# A nanobody against bacterial orotate phosphoribosyltransferase

The starting design is a 120-residue nanobody whose three CDR loops sit against a mostly helical patch of bacterial orotate phosphoribosyltransferase.

Target: MQNERQKLFELLFERSFLYRPEGFRLASGKISPYYLDCKKTTLCAEALPLIGKLMWQEVKNFTPEAVGGLTLGADPLVSAVCFQAGLEGTPLEGFIVRKEAKGHGTQNFIEGAVKKGMKAVILEDVVTTGGSSLKAVSRARDAGLEVLAVVALVDREEGGLEAIKAQGLSLISLFTINEFLDRLNG

Starting nanobody: QVQLQESGGGLVQPGGSLRLSCAASGLTRDVLFMSWYRQAPGKERELVATTDSNSSGPQYADSVKGRFTISRDNAKNTVSLQMNSLKPEDTAVYYCNLIEDSADDVDYYWGQGTQVTVSS

In silico complex, binder last:
Amino acid sequence: MQNERQKLFELLFERSFLYRPEGFRLASGKISPYYLDCKKTTLCAEALPLIGKLMWQEVKNFTPEAVGGLTLGADPLVSAVCFQAGLEGTPLEGFIVRKEAKGHGTQNFIEGAVKKGMKAVILEDVVTTGGSSLKAVSRARDAGLEVLAVVALVDREEGGLEAIKAQGLSLISLFTINEFLDRLNG
Amino acid sequence: QVQLQESGGGLVQPGGSLRLSCAASGLTRDVLFMSWYRQAPGKERELVATTDSNSSGPQYADSVKGRFTISRDNAKNTVSLQMNSLKPEDTAVYYCNLIEDSADDVDYYWGQGTQVTVSS
Repeated sequence: MQNERQKLFELLFERSFLYRPEGFRLASGKISPYYLDCKKTTLCAEALPLIGKLMWQEVKNFTPEAVGGLTLGADPLVSAVCFQAGLEGTPLEGFIVRKEAKGHGTQNFIEGAVKKGMKAVILEDVVTTGGSSLKAVSRARDAGLEVLAVVALVDREEGGLEAIKAQGLSLISLFTINEFLDRLNG
Repeated sequence: QVQLQESGGGLVQPGGSLRLSCAASGLTRDVLFMSWYRQAPGKERELVATTDSNSSGPQYADSVKGRFTISRDNAKNTVSLQMNSLKPEDTAVYYCNLIEDSADDVDYYWGQGTQVTVSS
């Protein structure tokens, strides 16, 4: 497990973490000397089994009936976690939160077969300010789900924890941005 | 352009009640959460209460649980805070906060605040 965590970290560092002294303009408008595009790793065959195993270990502690998150960052995570739960024989429903409603119905923003009253964990690839998590939480609750927590691959420590906690939820992350910055320096 | 207008603040005796209201205009997208924050002199702004679009689980600061009730009217894009059994420590400027959906993130909007003073 610890070897697998380190292996996933190195894949994320190699494939998803970029450093540039002149900086990157983030969605928030801030300039940062580093950037994370986790999709470069989460869509990689070498990484997916590690992601499923490691994220499921955190998710299972909440005993959820469902896992889901905002498209597109969450999509490979949901599949990987559901695959791992399936290998262990644990029932779990996956769902995807759309950015736009799909027309009619009681779950206008939800893809998947979740039912009202199911306990759910929200998955994220990267938490920055927490905005995508808040969107996913809001839409899942609208569909009648009880959201237990947010579980992320990486927390950039840019206010996301506080934003998620304001809505009565905890945030668990596999990695923090400081681990990447420490690796870069050392 | 989204604007938030708070009302209902004022001076009240300990044990009294006030009802704050906040009306939003200029919205172009779904409102995900509406909240009340407060800031007392010399202190940081703190969350008082928050609710989502279907009021499935309002959250309250420990200091106001059982005394304050948040409610939301989605048709009018209005959030209210019923404040009962008011105490001197509830004295603060109360701010309305709104979180609007956006394409890649969310947008935060704040009102200008309304003063609540609890004094004998």

Numbering is sequential along each chain, without an antibody scheme. In CDR1, Leu32 and Phe33 rest on the target helix around Ser138. Acidic residues in all three loops meet the target's Lys135, Arg139 and Arg141, while the framework leans on its Ala166.

Every structure and binding effect here is a computational judgment, with nothing measured. Each round swaps nanobody residues in the reference, the best design so far.

## CDR1 and CDR2 along the helix

Round 1 is Asp30Trp + Gln59Tyr. Asp30 forms a salt bridge with target Arg139, and Gln59 lies against target Gln167 and Gly168. Predicted binding is much weaker. Trp30 still touches the arginine, and Tyr59 keeps only the glycine. Asp101 also loses its bridge to that arginine, so lost charge pairing may contribute.

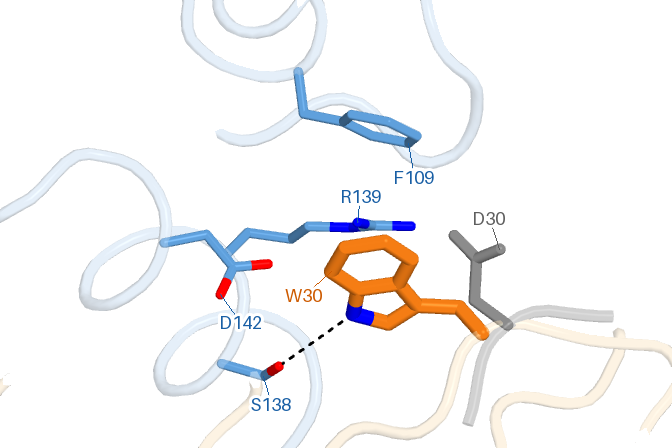
Asp30Trp near target Arg139, with the old side chain gray, the new one orange and target residues blue. Dashes in these pictures mark polar contacts in a single prediction; the text follows the consensus of the predictions, so the two can differ.

Round 2 tries Ser53Arg + Asn54Ser + Ser102Ala. Ser53 hydrogen-bonds to target Asp142, Asn54 to the backbone of target Arg141, and Ser102's backbone to target Lys135. Predicted binding is improved, making this the reference. Arg53 bridges to Asp142 despite the like charge of target Arg139 nearby, Ser54 makes only light contact, and Ala102 keeps the backbone bond. The new charge pair may help, though no swap is isolated.

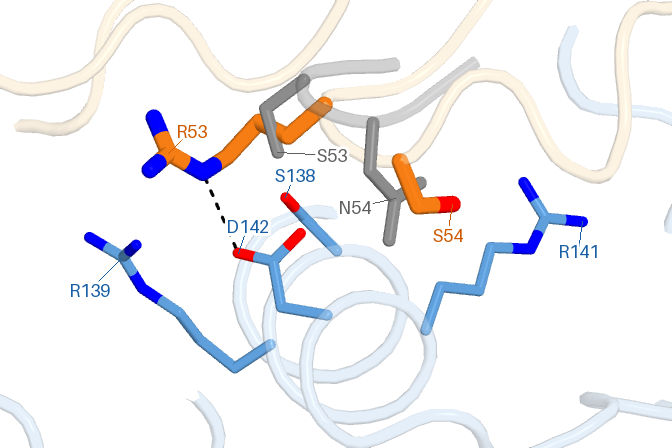
Ser53Arg and Asn54Ser beside target Arg139, Arg141 and Asp142.

Round 3 combines Asp30Glu + Ser55Pro + Tyr108His. Asp30 pairs with target Arg139, Ser55 has no lasting contact, and Tyr108 grazes target Leu134 and Ala163. This is a far poorer predicted binder. It cannot be placed reliably, leaving no contacts to explain why.

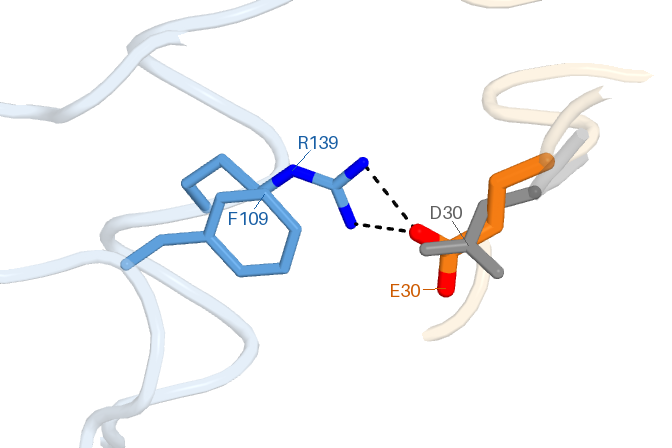
Asp30Glu with target Phe109 and Arg139.

Round 4 brings Leu32Tyr + Ser35Gln + Ser54Asp. Leu32 rests on target Lys135 and Ser138, Ser35 brushes target Gln167, and Ser54 skims target Arg141 and Asp142. Predicted binding drops sharply, and the pose is uncertain. Tyrosine may crowd the helix, or the new aspartate may repel Asp142.

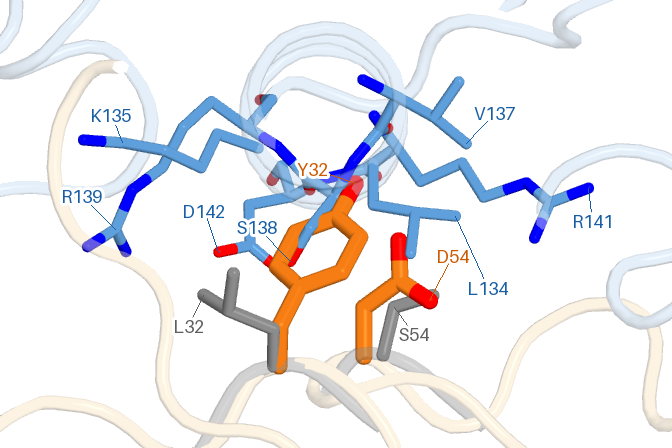
Leu32Tyr and Ser54Asp, overlaid on the earlier pose, along target Leu134 to Asp142.

In round 5, Asp30Tyr + Leu32Thr replaces the partner of target Arg139 and the leucine against target Lys135 and Ser138. Predicted binding is greatly reduced. No dependable pose emerges, but losing both a charge and nonpolar surface is a plausible cause.

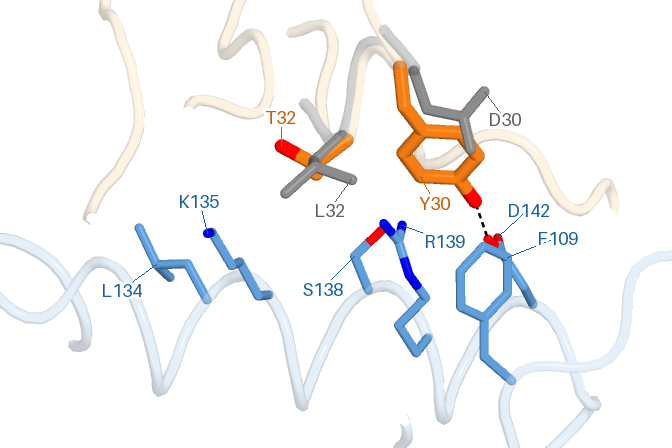
Leu32Thr and Asp30Tyr near target Lys135, Ser138 and Arg139.

Round 6 tests Leu32Ile + Phe33Tyr + Tyr108Ala. Leu32 and Phe33 together cover target Leu134, Lys135, Ser138 and Gln167, while Tyr108 grazes that patch's edge. The variant is a much poorer predicted binder, with no settled placement. The CDR1 swaps are conservative, which hints at a shape-sensitive fit, although removing Tyr108's ring could also matter.

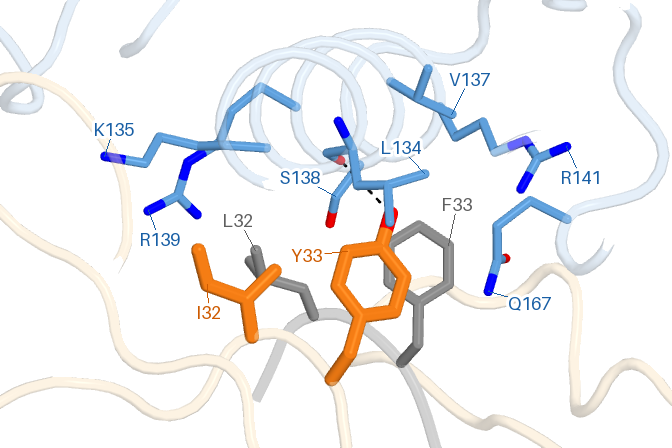
Phe33Tyr and Leu32Ile beside target Leu134, Ser138 and Gln167.

Round 7 is Asp52Thr + Tyr108His. Asp52 bridges to target Arg141, and Tyr108 lightly touches target Leu134 and Ala163. Predicted binding is stronger, and both swaps enter the reference. Thr52 lies against Arg141 and hydrogen-bonds to target Asp142, while His108 stays peripheral. Leu32 gains a backbone bond to target Ser138, Phe33 reaches target Val137, and Tyr37 bonds to the backbone of target Ala166, though a few other contacts lapse. Removing an acid beside Asp142 may let the nanobody seat better.

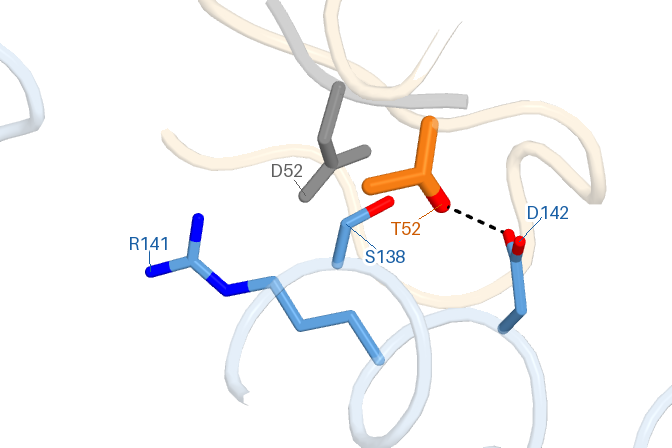
Asp52Thr with target Ser138, Arg141 and Asp142.

## CDR3 and the tip of CDR2

Round 8 makes Ile99Ser + Ala103Trp + Asp104Ala. Ile99 rests against target Gln167, and the other two only brush target Lys135 in this reference. Predicted binding falls steeply. Without a trustworthy pose, lost isoleucine packing and tryptophan's bulk remain guesses at the cause.

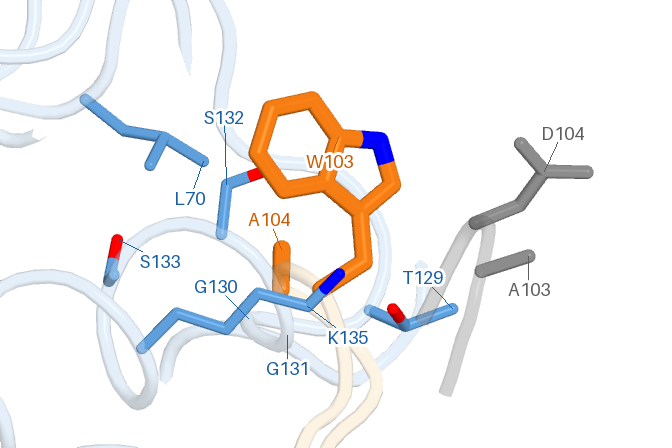
Ala103Trp and Asp104Ala, overlaid on the earlier pose, near target Thr129 to Lys135.

Round 9 pairs Ser55Pro + Ser56Asp. Ser55 stays clear of the target, while Ser56 skims its Arg141, Asp142 and Gly144. Predicted binding is essentially unchanged, so the reference stays. Pro55 also stays clear, Asp56 bridges to target Lys116, and Ser54 loses a hydrogen bond to Asp142. The gain and loss may cancel.

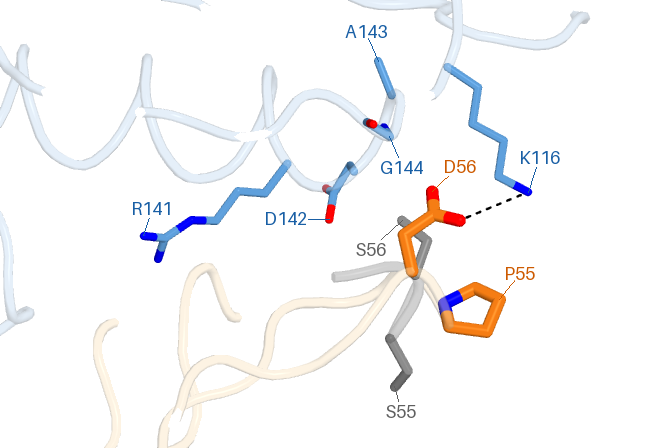
Ser56Asp and Ser55Pro near target Lys116 and Arg141 to Gly144.

Round 10 introduces Ser56Arg + Gly57Leu + Asp105Phe. Ser56 makes glancing contacts and Gly57 no consistent ones, while Asp105 hydrogen-bonds to target Thr129 and, through its backbone, to target Lys135. Predicted binding is far weaker. Arg56 remains marginal, Leu57 meets target Gly144 and Leu145, and Phe105 lies on target Ala27 and Ser28. The added packing apparently cannot replace Asp105's bonds or glycine's flexibility.

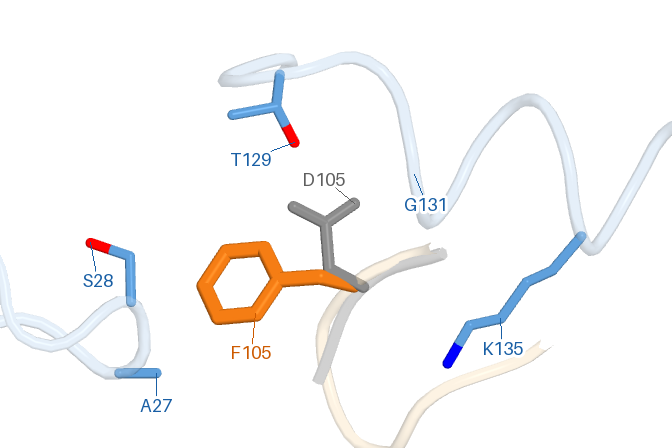
Asp105Phe with target Ala27, Ser28, Thr129 and Lys135.

Round 11 applies Leu32Glu + Thr52Phe + Ser54Leu. Leu32 sits on target Lys135 and Ser138, Thr52 touches target Arg141, and both Thr52 and Ser54 now hydrogen-bond to target Asp142. The result is a far poorer predicted binder with an unresolved pose. Two hydroxyls give way to bulky nonpolar groups and a packing residue becomes charged, any of which could hurt.

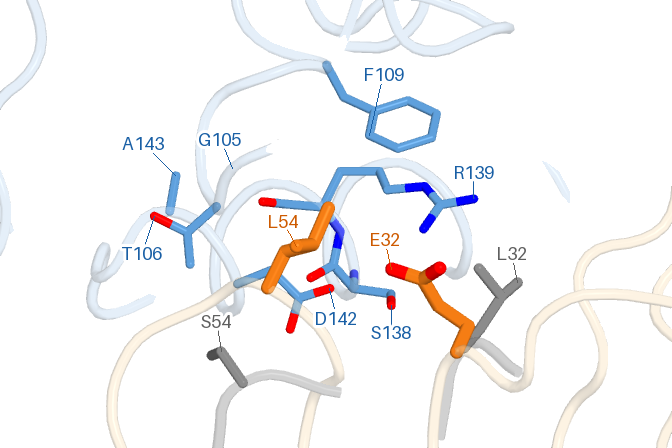
Ser54Leu and Leu32Glu, overlaid on the earlier pose, near target Ser138, Arg139 and Asp142.

Round 12, Asp30Leu + Asp105Tyr, changes the acid paired with target Arg139 and the one bonded to target Thr129 and Lys135. Predicted binding is strongly reduced. Leu30 loses regular contact, and Tyr105 only grazes the lysine. Both flanks give up polar anchors, which likely explains the loss.

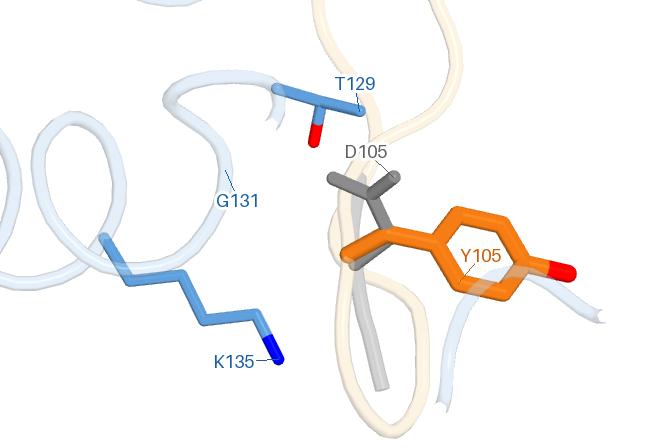
Asp105Tyr with target Thr129, Gly131 and Lys135.

## The helix face and its charged flanks

Round 13 is Asp30Glu + Thr52Glu + Ser54Asp. Asp30 bridges to target Arg139, while Thr52 and Ser54 bond to target Asp142. Predicted binding is much weaker, and no reliable placement appears. Two new acids beside Asp142 would be expected to repel it.

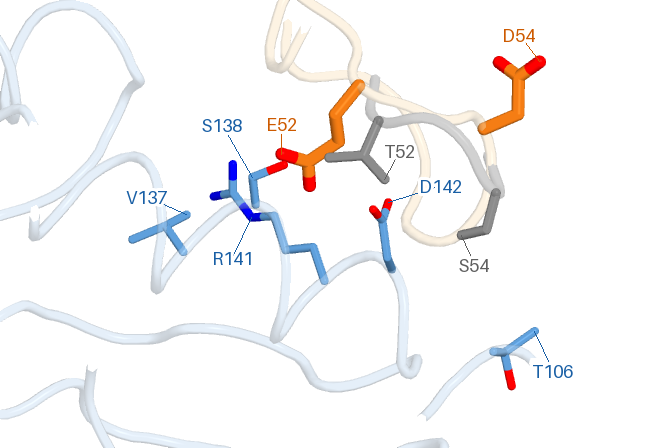
Thr52Glu and Ser54Asp near target Arg141 and Asp142.

Round 14 tries Phe33Arg + Arg53Val. Phe33 covers target Leu134, Val137, Ser138 and Gln167, and Arg53 now holds target Asp142 through a backbone bond. Predicted binding declines heavily, leaving the pose in doubt. Valine could in principle keep that bond, so suspicion falls more on a charge entering the ring's partly nonpolar seat.

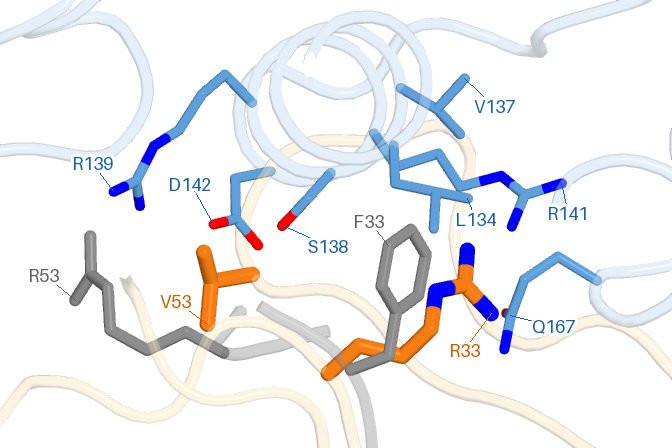
Phe33Arg and Arg53Val, overlaid on the earlier pose, near target Leu134, Val137 and Asp142.

Round 15 joins Phe33Tyr + Ser56Asp + Asp105Tyr. Phe33 fills that same seat, Ser56 skims target Arg141, Asp142 and Gly144, and Asp105 bonds to target Thr129 and Lys135. This makes a much poorer predicted binder that cannot be positioned with confidence. Asp56 is tolerated in round 9, which points toward one or both tyrosines.

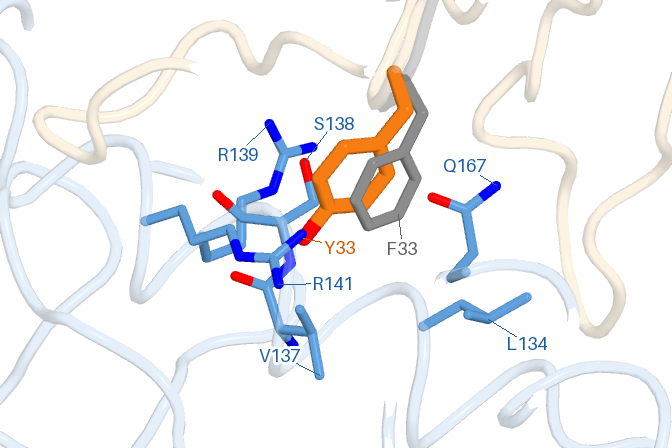
Phe33Tyr, overlaid on the earlier pose, with target Leu134, Val137, Ser138 and Gln167.

Round 16 tests Asp30Glu + Pro58Ile + Ala103Pro. Asp30 pairs with target Arg139, Pro58 makes no lasting contact, and Ala103 brushes target Lys135. Predicted binding is improved, and this becomes the reference. Glu30 keeps the bridge, and Ile58 and Pro103 touch no more than their predecessors. Ser54 loses a bond to target Asp142, and Asp101 its bridge to Arg139. The contacts do not explain the gain, though proline might steady CDR3.

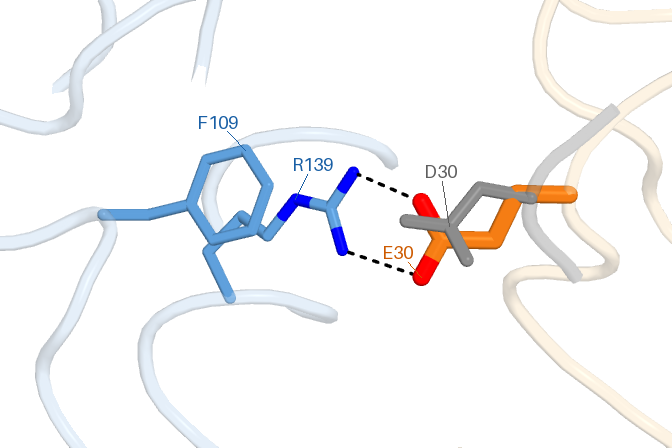
Asp30Glu beside target Phe109 and Arg139.

Round 17 makes Phe33Ser + Asp101Lys. Phe33 spans target Leu134, Val137, Ser138 and Gln167, and Asp101 bridges to target Lys135. Predicted binding is far weaker, with no credible pose. Serine probably leaves a gap, and the new lysine would face a like charge.

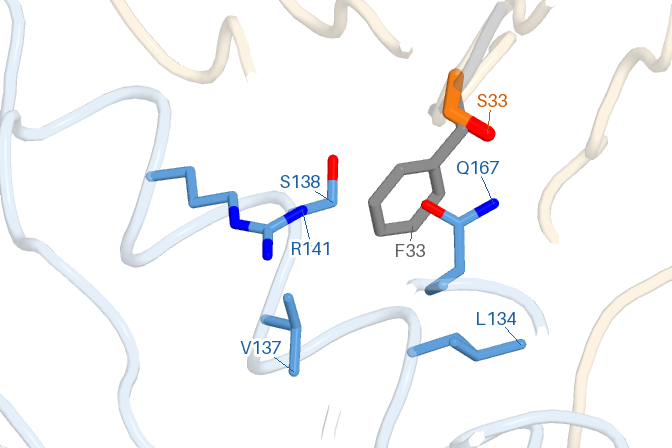
Phe33Ser, overlaid on the earlier pose, with target Leu134, Val137 and Gln167.

Round 18 is Glu30Phe + Asn97Leu + Asp101Leu. Glu30 and Asp101 pair with target Arg139 and Lys135 respectively, while Asn97 has no regular partner. Predicted binding is greatly reduced. The pose shifts: Phe30 disengages, Leu97 grazes target Ala166, and Leu101 lies against the lysine. Leu32 also loses its backbone bond to target Ser138. Nonpolar contact seems a poor substitute for the salt bridges.

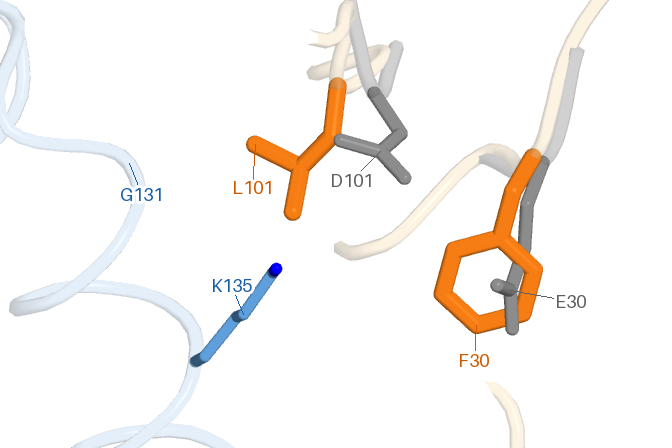
Asp101Leu and Glu30Phe, with the old binder overlaid on the new pose, and target Gly131 and Lys135.

## The whole interface

The best design comes from round 16. It carries Asp30Glu + Asp52Thr + Ser53Arg + Asn54Ser + Pro58Ile + Ser102Ala + Ala103Pro + Tyr108His and is a far better predicted binder than the start, with a confidently modelled interface.

Final nanobody: QVQLQESGGGLVQPGGSLRLSCAASGLTREVLFMSWYRQAPGKERELVATTTRSSSGIQYADSVKGRFTISRDNAKNTVSLQMNSLKPEDTAVYYCNLIEDAPDDVDHYWGQGTQVTVSS

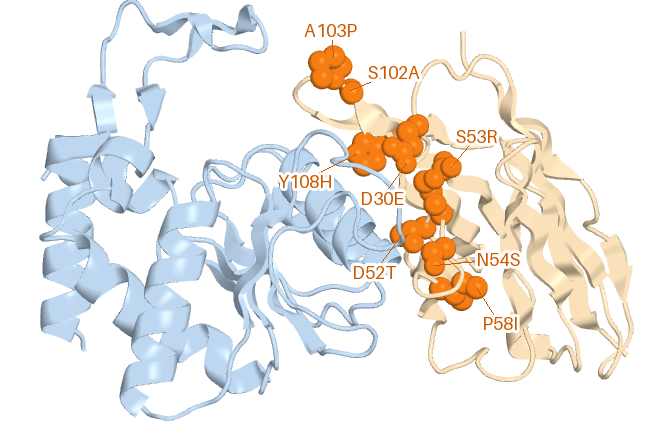
The final complex, with the target pale blue, the nanobody pale orange and side chains that differ from the start as orange spheres.

Because swaps always come in groups, preferences at single positions are inferences. The predictions favor a nonpolar center, with Leu32 and Phe33 against target Leu134 to Ser138. Every variant altering either fares far worse, even with similar side chains. Beside them, Ser35, Tyr37 and Thr50 hydrogen-bond to target Gln167, and Ile99 lies against it.

Around that center, the predictions favor an acid at 30 for target Arg139, Asp101 for target Lys135, and Asp105 for target Thr129. Target Asp142 appears to suit small hydroxyl residues at 52 and 54, with Arg53 contributing a backbone bond. They disfavor acids or bulk at 52 and 54, a positive charge at 101, and hydrophobic replacements for the anchoring acids.